The target is a type II toxin-antitoxin system HicB family antitoxin from Hymenobacter, possibly a single domain of it.

Target sequence: METLTTDKYGAITGIQVITQLLCDDSGQYVAYCPALELSSYGDTEAEAHYAFEETLAFFKQDVTQRGTLNQLLLALGWQQHSALTTITYNWS

Starting minibinder: MSESRLARRIRRRIRYFQALFYELFPDAPEPADPDSMSLEELVRLMRRLIEIADEAEEPLLSRPDVSDRARMAFLLQANLMRPFYDRYFPDAD

Predicted complex (target, then binder):
């Protein structure tokens, strides 16, 4: 079960997601996160993982800047659970 | 990161965006082939695709045949091109 948490202002405080590491037909490695529909590629497993961490950083930057995190996660099928000081999203 | 690795990463982002775009806009002009392009040509294509994605946002929001999931997935992938471009080509503009 993947989890994303924010404070009450919407700033992301934690992301726990599962990535699948695959090798495509061309021999390129793919790091794929279905929960966020994010993919990254590399010539090696390590490069694909590094590229995924970079893509995840860009994701956090974009949704923070645009204020779109809640709308995006709900559209991707995440469930929101709000408390007084934190918001938790779960995907399964 | 070497320039050849960077070019391969750009080509893969372009192909992924083109596949999503064409699925939603099948009548659009034939997509450019990133595999035949130099790094300089890929950078210009990526900048053009960022502009195309920005122009597509409003029409896509008004399409009743596109699910919220498909719309948001497309917009996420389109919006990831800009920070990638700015990170690796800050002096290209």

All structures and binding effects here were predicted by computation, and none was measured in a lab.

The first candidate changed the binder's Arg9 to His and Leu76 to Lys. Predicted effect on affinity: strongly detrimental. Arg9 had formed a salt bridge with target Glu54, while binder Leu76 had sat against the target's Leu38, Phe59 and Leu72. The candidate could not be placed reliably, but losing an ion pair and putting a charge into a greasy patch were both plausible costs.

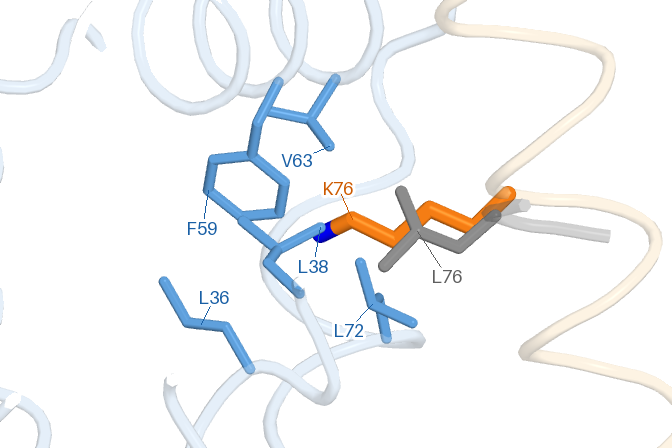
Binder Leu76 to Lys, overlaid on the earlier pose near target Leu38, Phe59 and Leu72, with the old side chain gray, the new one orange and target residues blue. Here and below, any dashes link polar atoms that lie close in one sampled model; the text follows the consensus of the predictions, so the two can differ.

With Arg9 to Gln and Asn79 to Lys on the binder, predicted binding went down versus the parent sequence. Gln could not supply a charge for target Glu54, and Lys may have been repelled by target Arg66, which Asn79 had hydrogen bonded to. The modelled pose was too uncertain to check either idea.

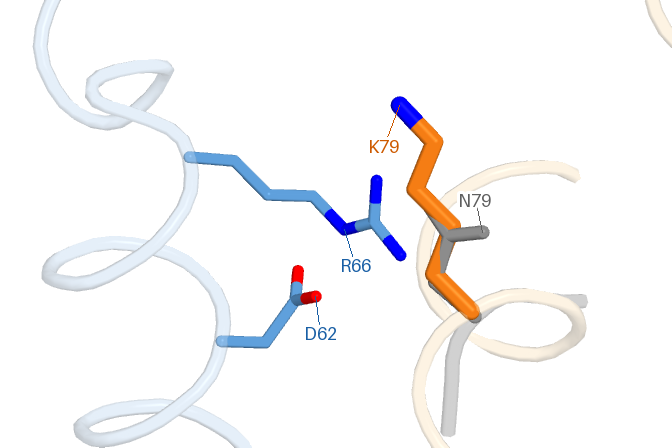
Binder Asn79 to Lys, with target Asp62 and Arg66.

For Arg8 to Glu plus Arg9 to Asp, the computed call was worse. These binder arginines had paired with target Asp43 and Glu54, respectively. No dependable pose emerged, though turning both into acids presumably swapped attraction for repulsion.

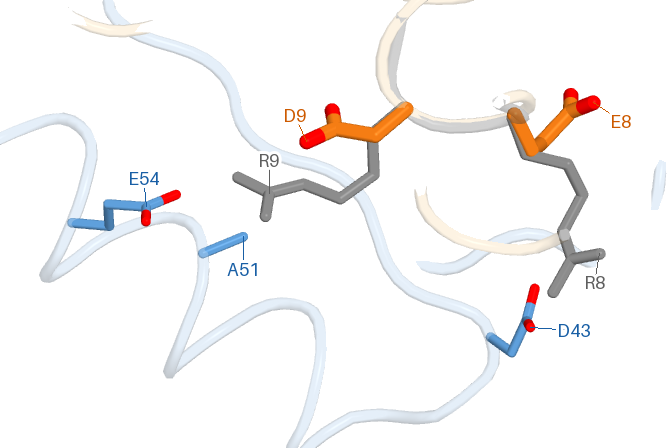
Binder Arg8 to Glu and Arg9 to Asp, overlaid on the earlier pose near target Asp43 and Glu54.

The expected effect of Arg12 to Phe with Ser62 to Ala was beneficial. In the binder's first helix, Arg12 had leaned on target Gln28 and Tyr41, whereas Phe covered Val30, Ser39, Ser40 and Tyr41. A flat ring probably suited that strand surface better. Binder Arg13 also traded its hydrogen bond with target Thr55 for one to the Ser39 backbone. Position 62, in the second helix, made no lasting contact either way. Both replacements entered the parent sequence.

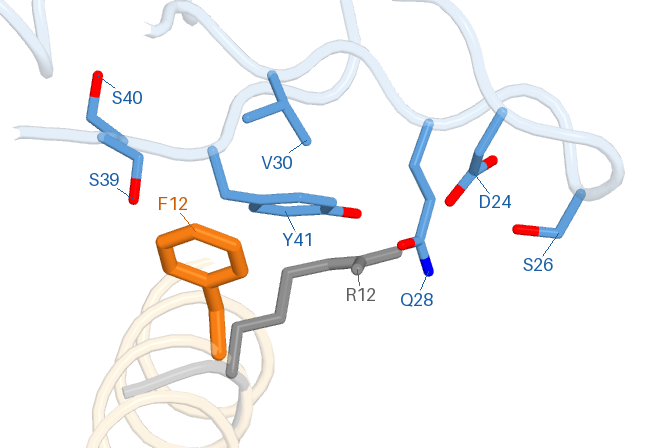
Binder Arg12 to Phe, with target Gln28, Val30, Ser39, Ser40 and Tyr41.

Asn79 to Lys and Leu80 to Met, in the binder's third helix, lowered predicted binding. Asn79 had touched target Asp62 and hydrogen bonded to Arg66, and Leu80 had rested on target Phe58 and Phe59. The new pose was unreliable. Lys79 had now featured in two setbacks, but never on its own.

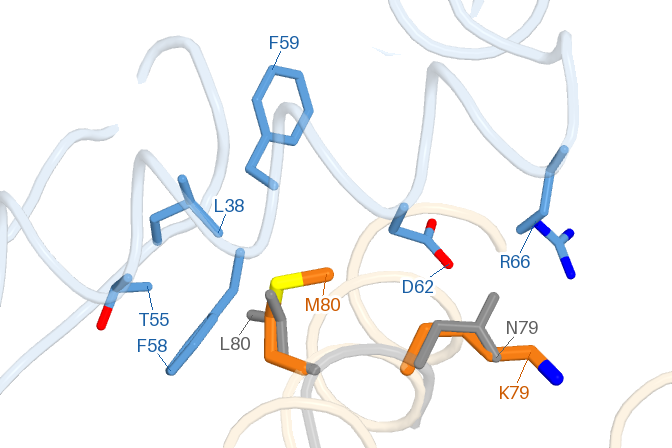
Binder Asn79 to Lys and Leu80 to Met, with target Phe58, Phe59, Asp62 and Arg66.

On Arg5 to Ile with Leu80 to Ala, the prediction was much worse. Ile could not reproduce the salt bridge from binder Arg5 to target Glu47, and Ala was probably too short to cover the target's Phe58 and Phe59. Without a trustworthy pose, these remained inferences.

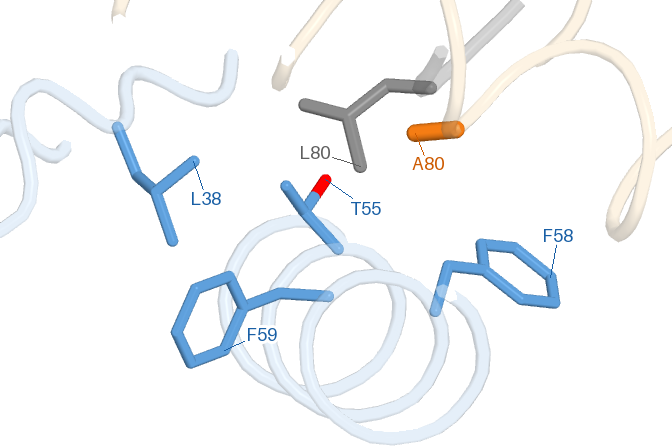
Binder Leu80 to Ala, with target Leu38, Thr55, Phe58 and Phe59.

Predicted effect on affinity of Tyr88 to Leu alone: detrimental. The binder's tyrosine had both lain against target Glu54 and hydrogen bonded to it. The complex was not modelled with confidence, but Leu has no hydroxyl to offer a carboxylate, so greasy bulk was apparently not enough.

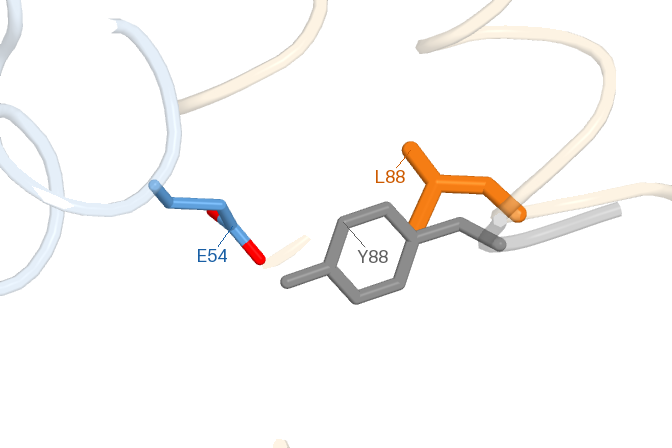
Binder Tyr88 to Leu, with target Glu54.

Tyr16 to Lys on the binder sent predicted binding sharply up. Tyr had packed against target Ser39, which Lys only grazed, and binder Leu80 picked up contact with target Thr55. These small changes did not explain so large a gain. Extra positive charge near target Glu37 may have helped, although no salt bridge appeared. Lys16 was carried forward.

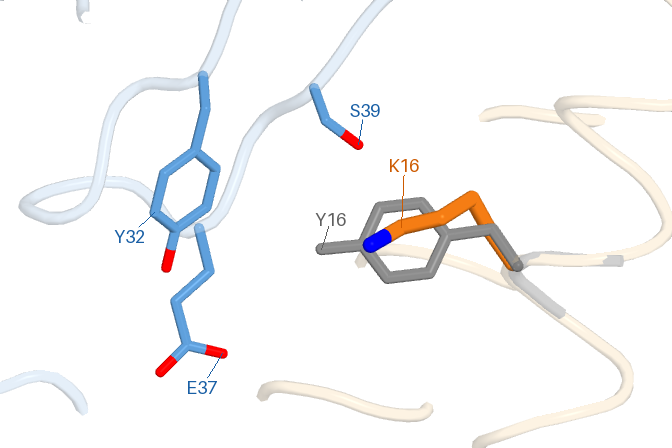
Binder Tyr16 to Lys, with target Tyr32, Glu37 and Ser39.

Glu57 to Gln with Leu80 to Tyr drew a computed call of much worse. Binder Glu57 had only brushed target Arg66, and Gln made no regular contact. Leu80 had touched target Thr55 and Phe58, while Tyr reached Leu38, Thr55 and Phe59 instead. Binder Arg69, Met72 and Leu76 each lost a packing partner, although Leu76 gained another. The larger ring may have disturbed how the third helix sat.

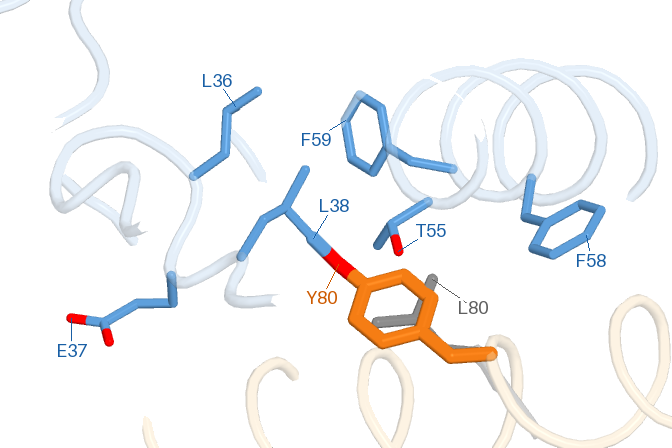
Binder Leu80 to Tyr, with target Leu38, Thr55, Phe58 and Phe59.

The expected effect of Arg9 to Leu was detrimental. Leu kept the arginine's packing against target Tyr41 but lost the salt bridge to Glu54, and binder Arg5 lost one to target Asp43. This single replacement suggested that position 9 needed its positive charge, consistent with the earlier His, Gln and Asp candidates.

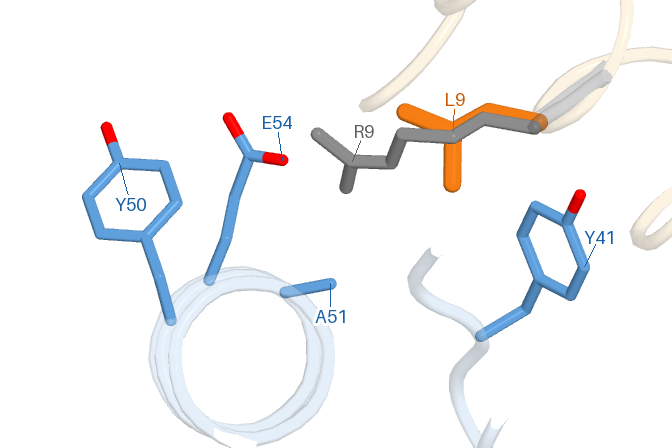
Binder Arg9 to Leu, with target Tyr41 and Glu54.

With Phe12 to Leu and Arg69 to Leu on the binder, predicted binding fell steeply. Phe12 had covered the target's strand surface. Arg69 had paired with target Glu37, and had packed against target Leu76 while hydrogen bonding to its backbone. No convincing pose remained, perhaps because both contacting helices were compromised at once.

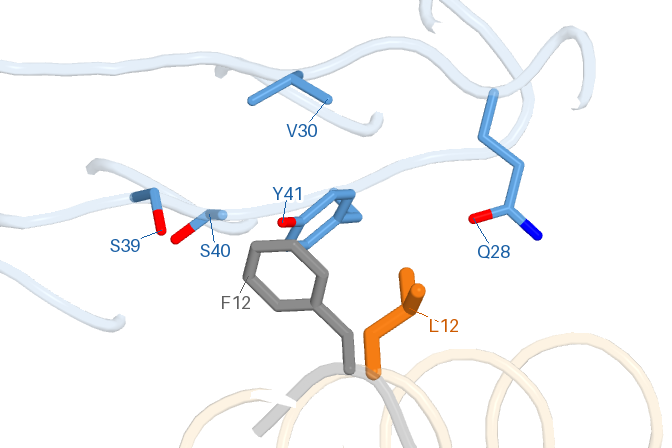
Binder Phe12 to Leu, with target Val30, Ser39, Ser40 and Tyr41.

For Phe12 to Asn plus Leu76 to Glu, the prediction was much worse. Asn offered little of the ring's surface, and binder Leu76 had been nestled against target Glu37, Leu38 and Phe59. The pose was uncertain, but an acid there would probably face both poor solvation and repulsion from Glu37.

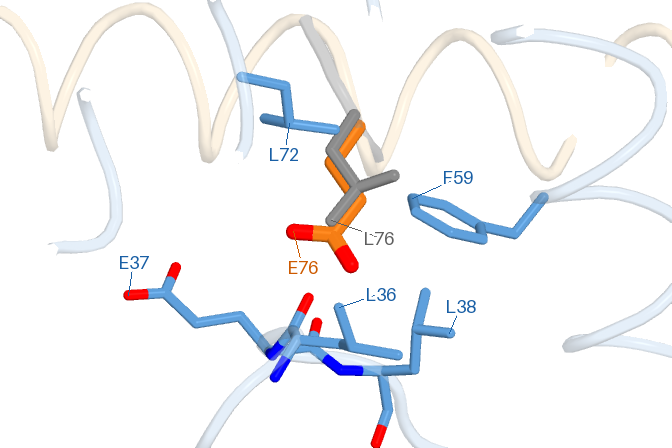
Binder Leu76 to Glu, overlaid on the earlier pose near target Glu37, Leu38 and Phe59.

Predicted effect on affinity of Arg69 to Leu with Arg87 to Phe: detrimental. Binder Leu69 still touched target Leu76, but lost both the backbone hydrogen bond and the Glu37 salt bridge. Binder Phe87 met target Phe58 just as Arg had, and Arg8 lost a hydrogen bond to target Tyr41. Polar contacts seemed to have been given up for no new packing partner.

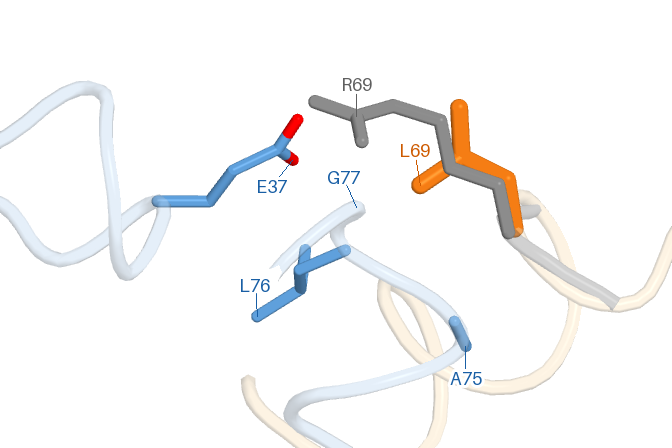
Binder Arg69 to Leu, with target Glu37, Ala75 and Leu76.

Tyr88 to Glu on the binder took predicted binding far below the parent sequence. The hydrogen bond and packing with target Glu54 vanished, and new polar contacts from binder Glu57, Asn79 and Arg87 did not compensate. Like Leu, Glu lacked the tyrosine's hydroxyl-bearing ring, and it probably added charge repulsion as well.

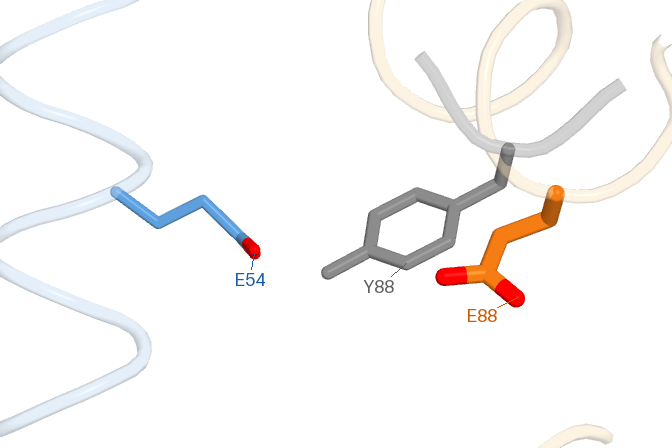
Binder Tyr88 to Glu, with target Glu54.

For Ala73 to Met with Arg87 to Lys, the computed call was better. Binder Ala73 had hardly reached target Glu37, whereas Met packed against it and target Leu76, with which binder Arg69 lost contact. Lys87 kept the arginine's contact with target Phe58, and added a salt bridge to Glu54 and a hydrogen bond to Tyr50. Either the fuller packing or the new ion pair could have been responsible. Both replacements were kept.

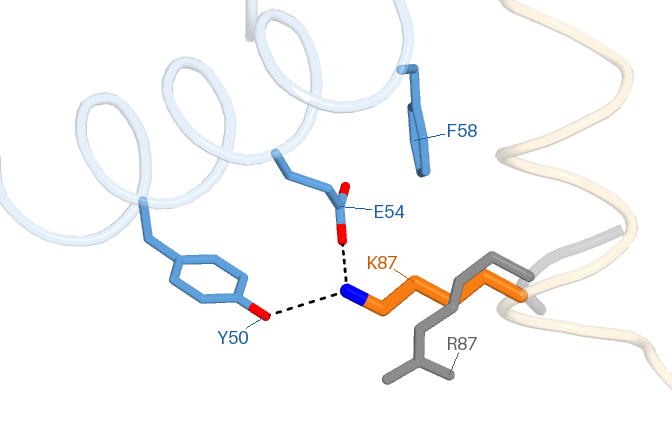
Binder Arg87 to Lys, with target Tyr50, Glu54 and Phe58.

The expected effect of Phe12 to Leu with Arg69 to Gln was strongly detrimental. Binder Leu12 held on to target Ser40 and Tyr41 but no longer reached Val30 or Ser39. Gln69 gave up the salt bridge with target Glu37 and merely skimmed Ala75. Reduced coverage and lost charge were both likely contributors.

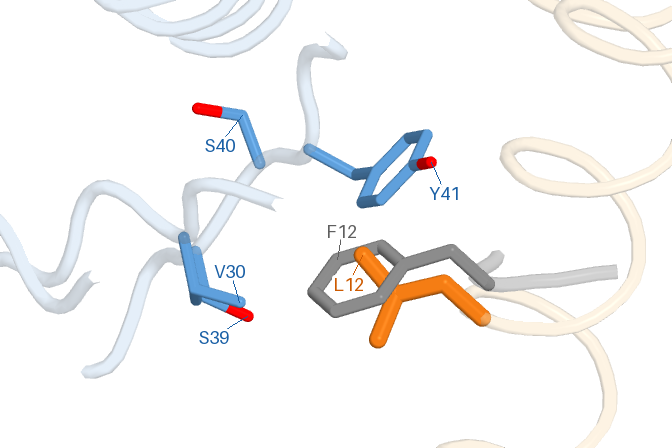
Binder Phe12 to Leu, with target Val30, Ser39, Ser40 and Tyr41.

With Met72 to Asp and Leu80 to Thr on the binder, predicted binding went down. Met had lain across target Gln71, Leu72 and Ala75, which the short, charged Asp scarcely reached. Thr80 kept contact with target Phe58 but lost Thr55. Both replacements removed nonpolar surface, probably loosening the third helix's fit.

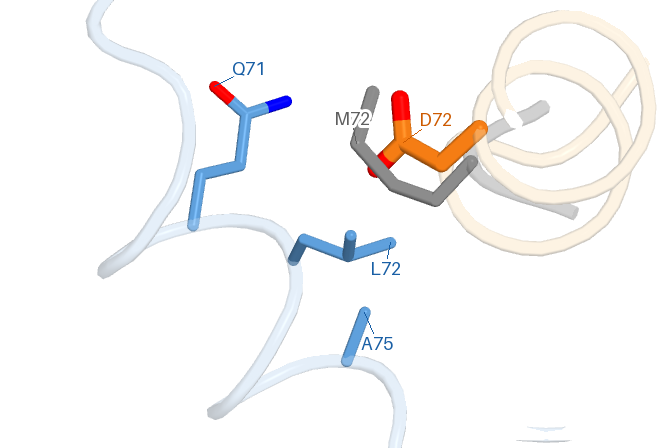
Binder Met72 to Asp, with target Gln71, Leu72 and Ala75.

On reverting Phe12 to Arg, the prediction was worse. Arg hydrogen bonded to target Gln28 and touched Tyr41, but left Val30, Ser39 and Ser40. Binder Arg8 lost its packing against target Tyr41, and Arg13 switched back from target Ser39 to Thr55. Because Ala62 stayed in the binder, this candidate isolated a benefit from Phe12, most likely its broad coverage of the strands.

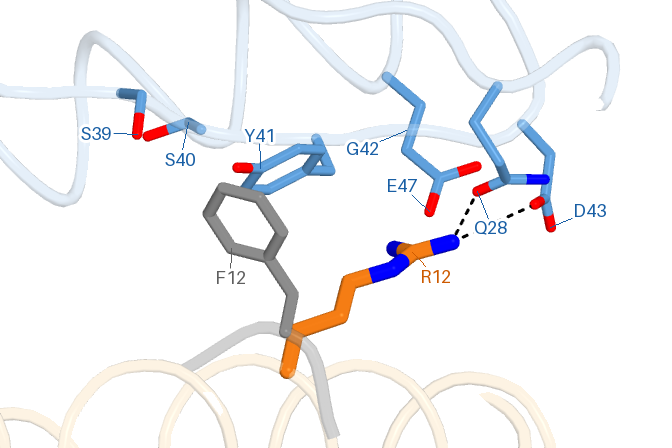
Binder Phe12 to Arg, with target Gln28, Ser39, Ser40 and Tyr41.

Predicted effect on affinity of Arg5 to Gln with Pro83 to Leu: beneficial. Binder Gln5 traded salt bridges with target Asp43 and Glu47 for a hydrogen bond to Glu47. Leu83 kept the proline's contact with target Phe58 and extended to Gln61. Binder Asn79 gained a hydrogen bond to target Asp62, while Met72, Leu76 and Gln77 each lost a contact. Removing proline may also have steadied the third helix, though neither replacement was tested alone. Both were carried forward.

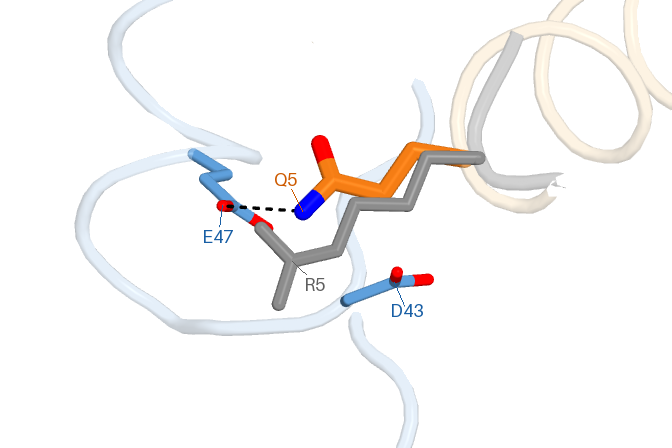
Binder Arg5 to Gln, with target Asp43 and Glu47.

That candidate was the best overall, with a confidently modelled interface and far better predicted binding than the start. It carried Arg5 to Gln, Arg12 to Phe, Tyr16 to Lys, Ser62 to Ala, Ala73 to Met, Pro83 to Leu and Arg87 to Lys.

Final sequence: MSESQLARRIRFRIRKFQALFYELFPDAPEPADPDSMSLEELVRLMRRLIEIADEAEEPLLARPDVSDRARMMFLLQANLMRLFYDKYFPDAD

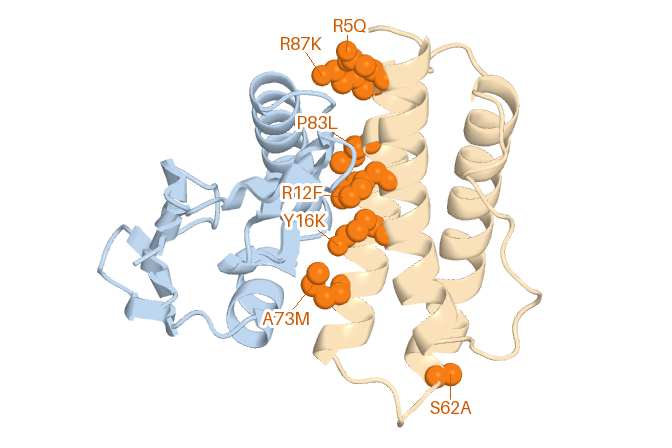
The final complex, with the target pale blue, the binder pale orange and side chains that differ from the start as orange spheres.

Overall, the predictions favored a binder that combined nonpolar packing with well-placed partners for the target's acids. Single replacements gave the clearest lessons. The binder did best with Phe12 across target Val30 and Ser39 to Tyr41, with Arg9 and Tyr88 both engaging target Glu54, and with Lys rather than Tyr at position 16, where it ended up hydrogen bonded to target Ser39.

Paired replacements gave less certain support for the rest. The predictions favored medium-sized nonpolar side chains at binder positions 72, 73, 76, 80 and 83, along a surface including target Phe58, Phe59 and Leu72. They also favored positive charges at binder positions 8, 69 and 87, facing target Asp43, Glu37 and Glu54, respectively. Neutral, polar residues served at binder positions 5 and 79.

On the binder, the changes to avoid were acids facing target Asp43 or Glu54, loss of the charge at 9 or 69, and Leu, Asn or Arg in place of Phe12. Charges at 72 or 76, Lys at 79 and departures from Leu80 also appeared only in candidates predicted to bind less well.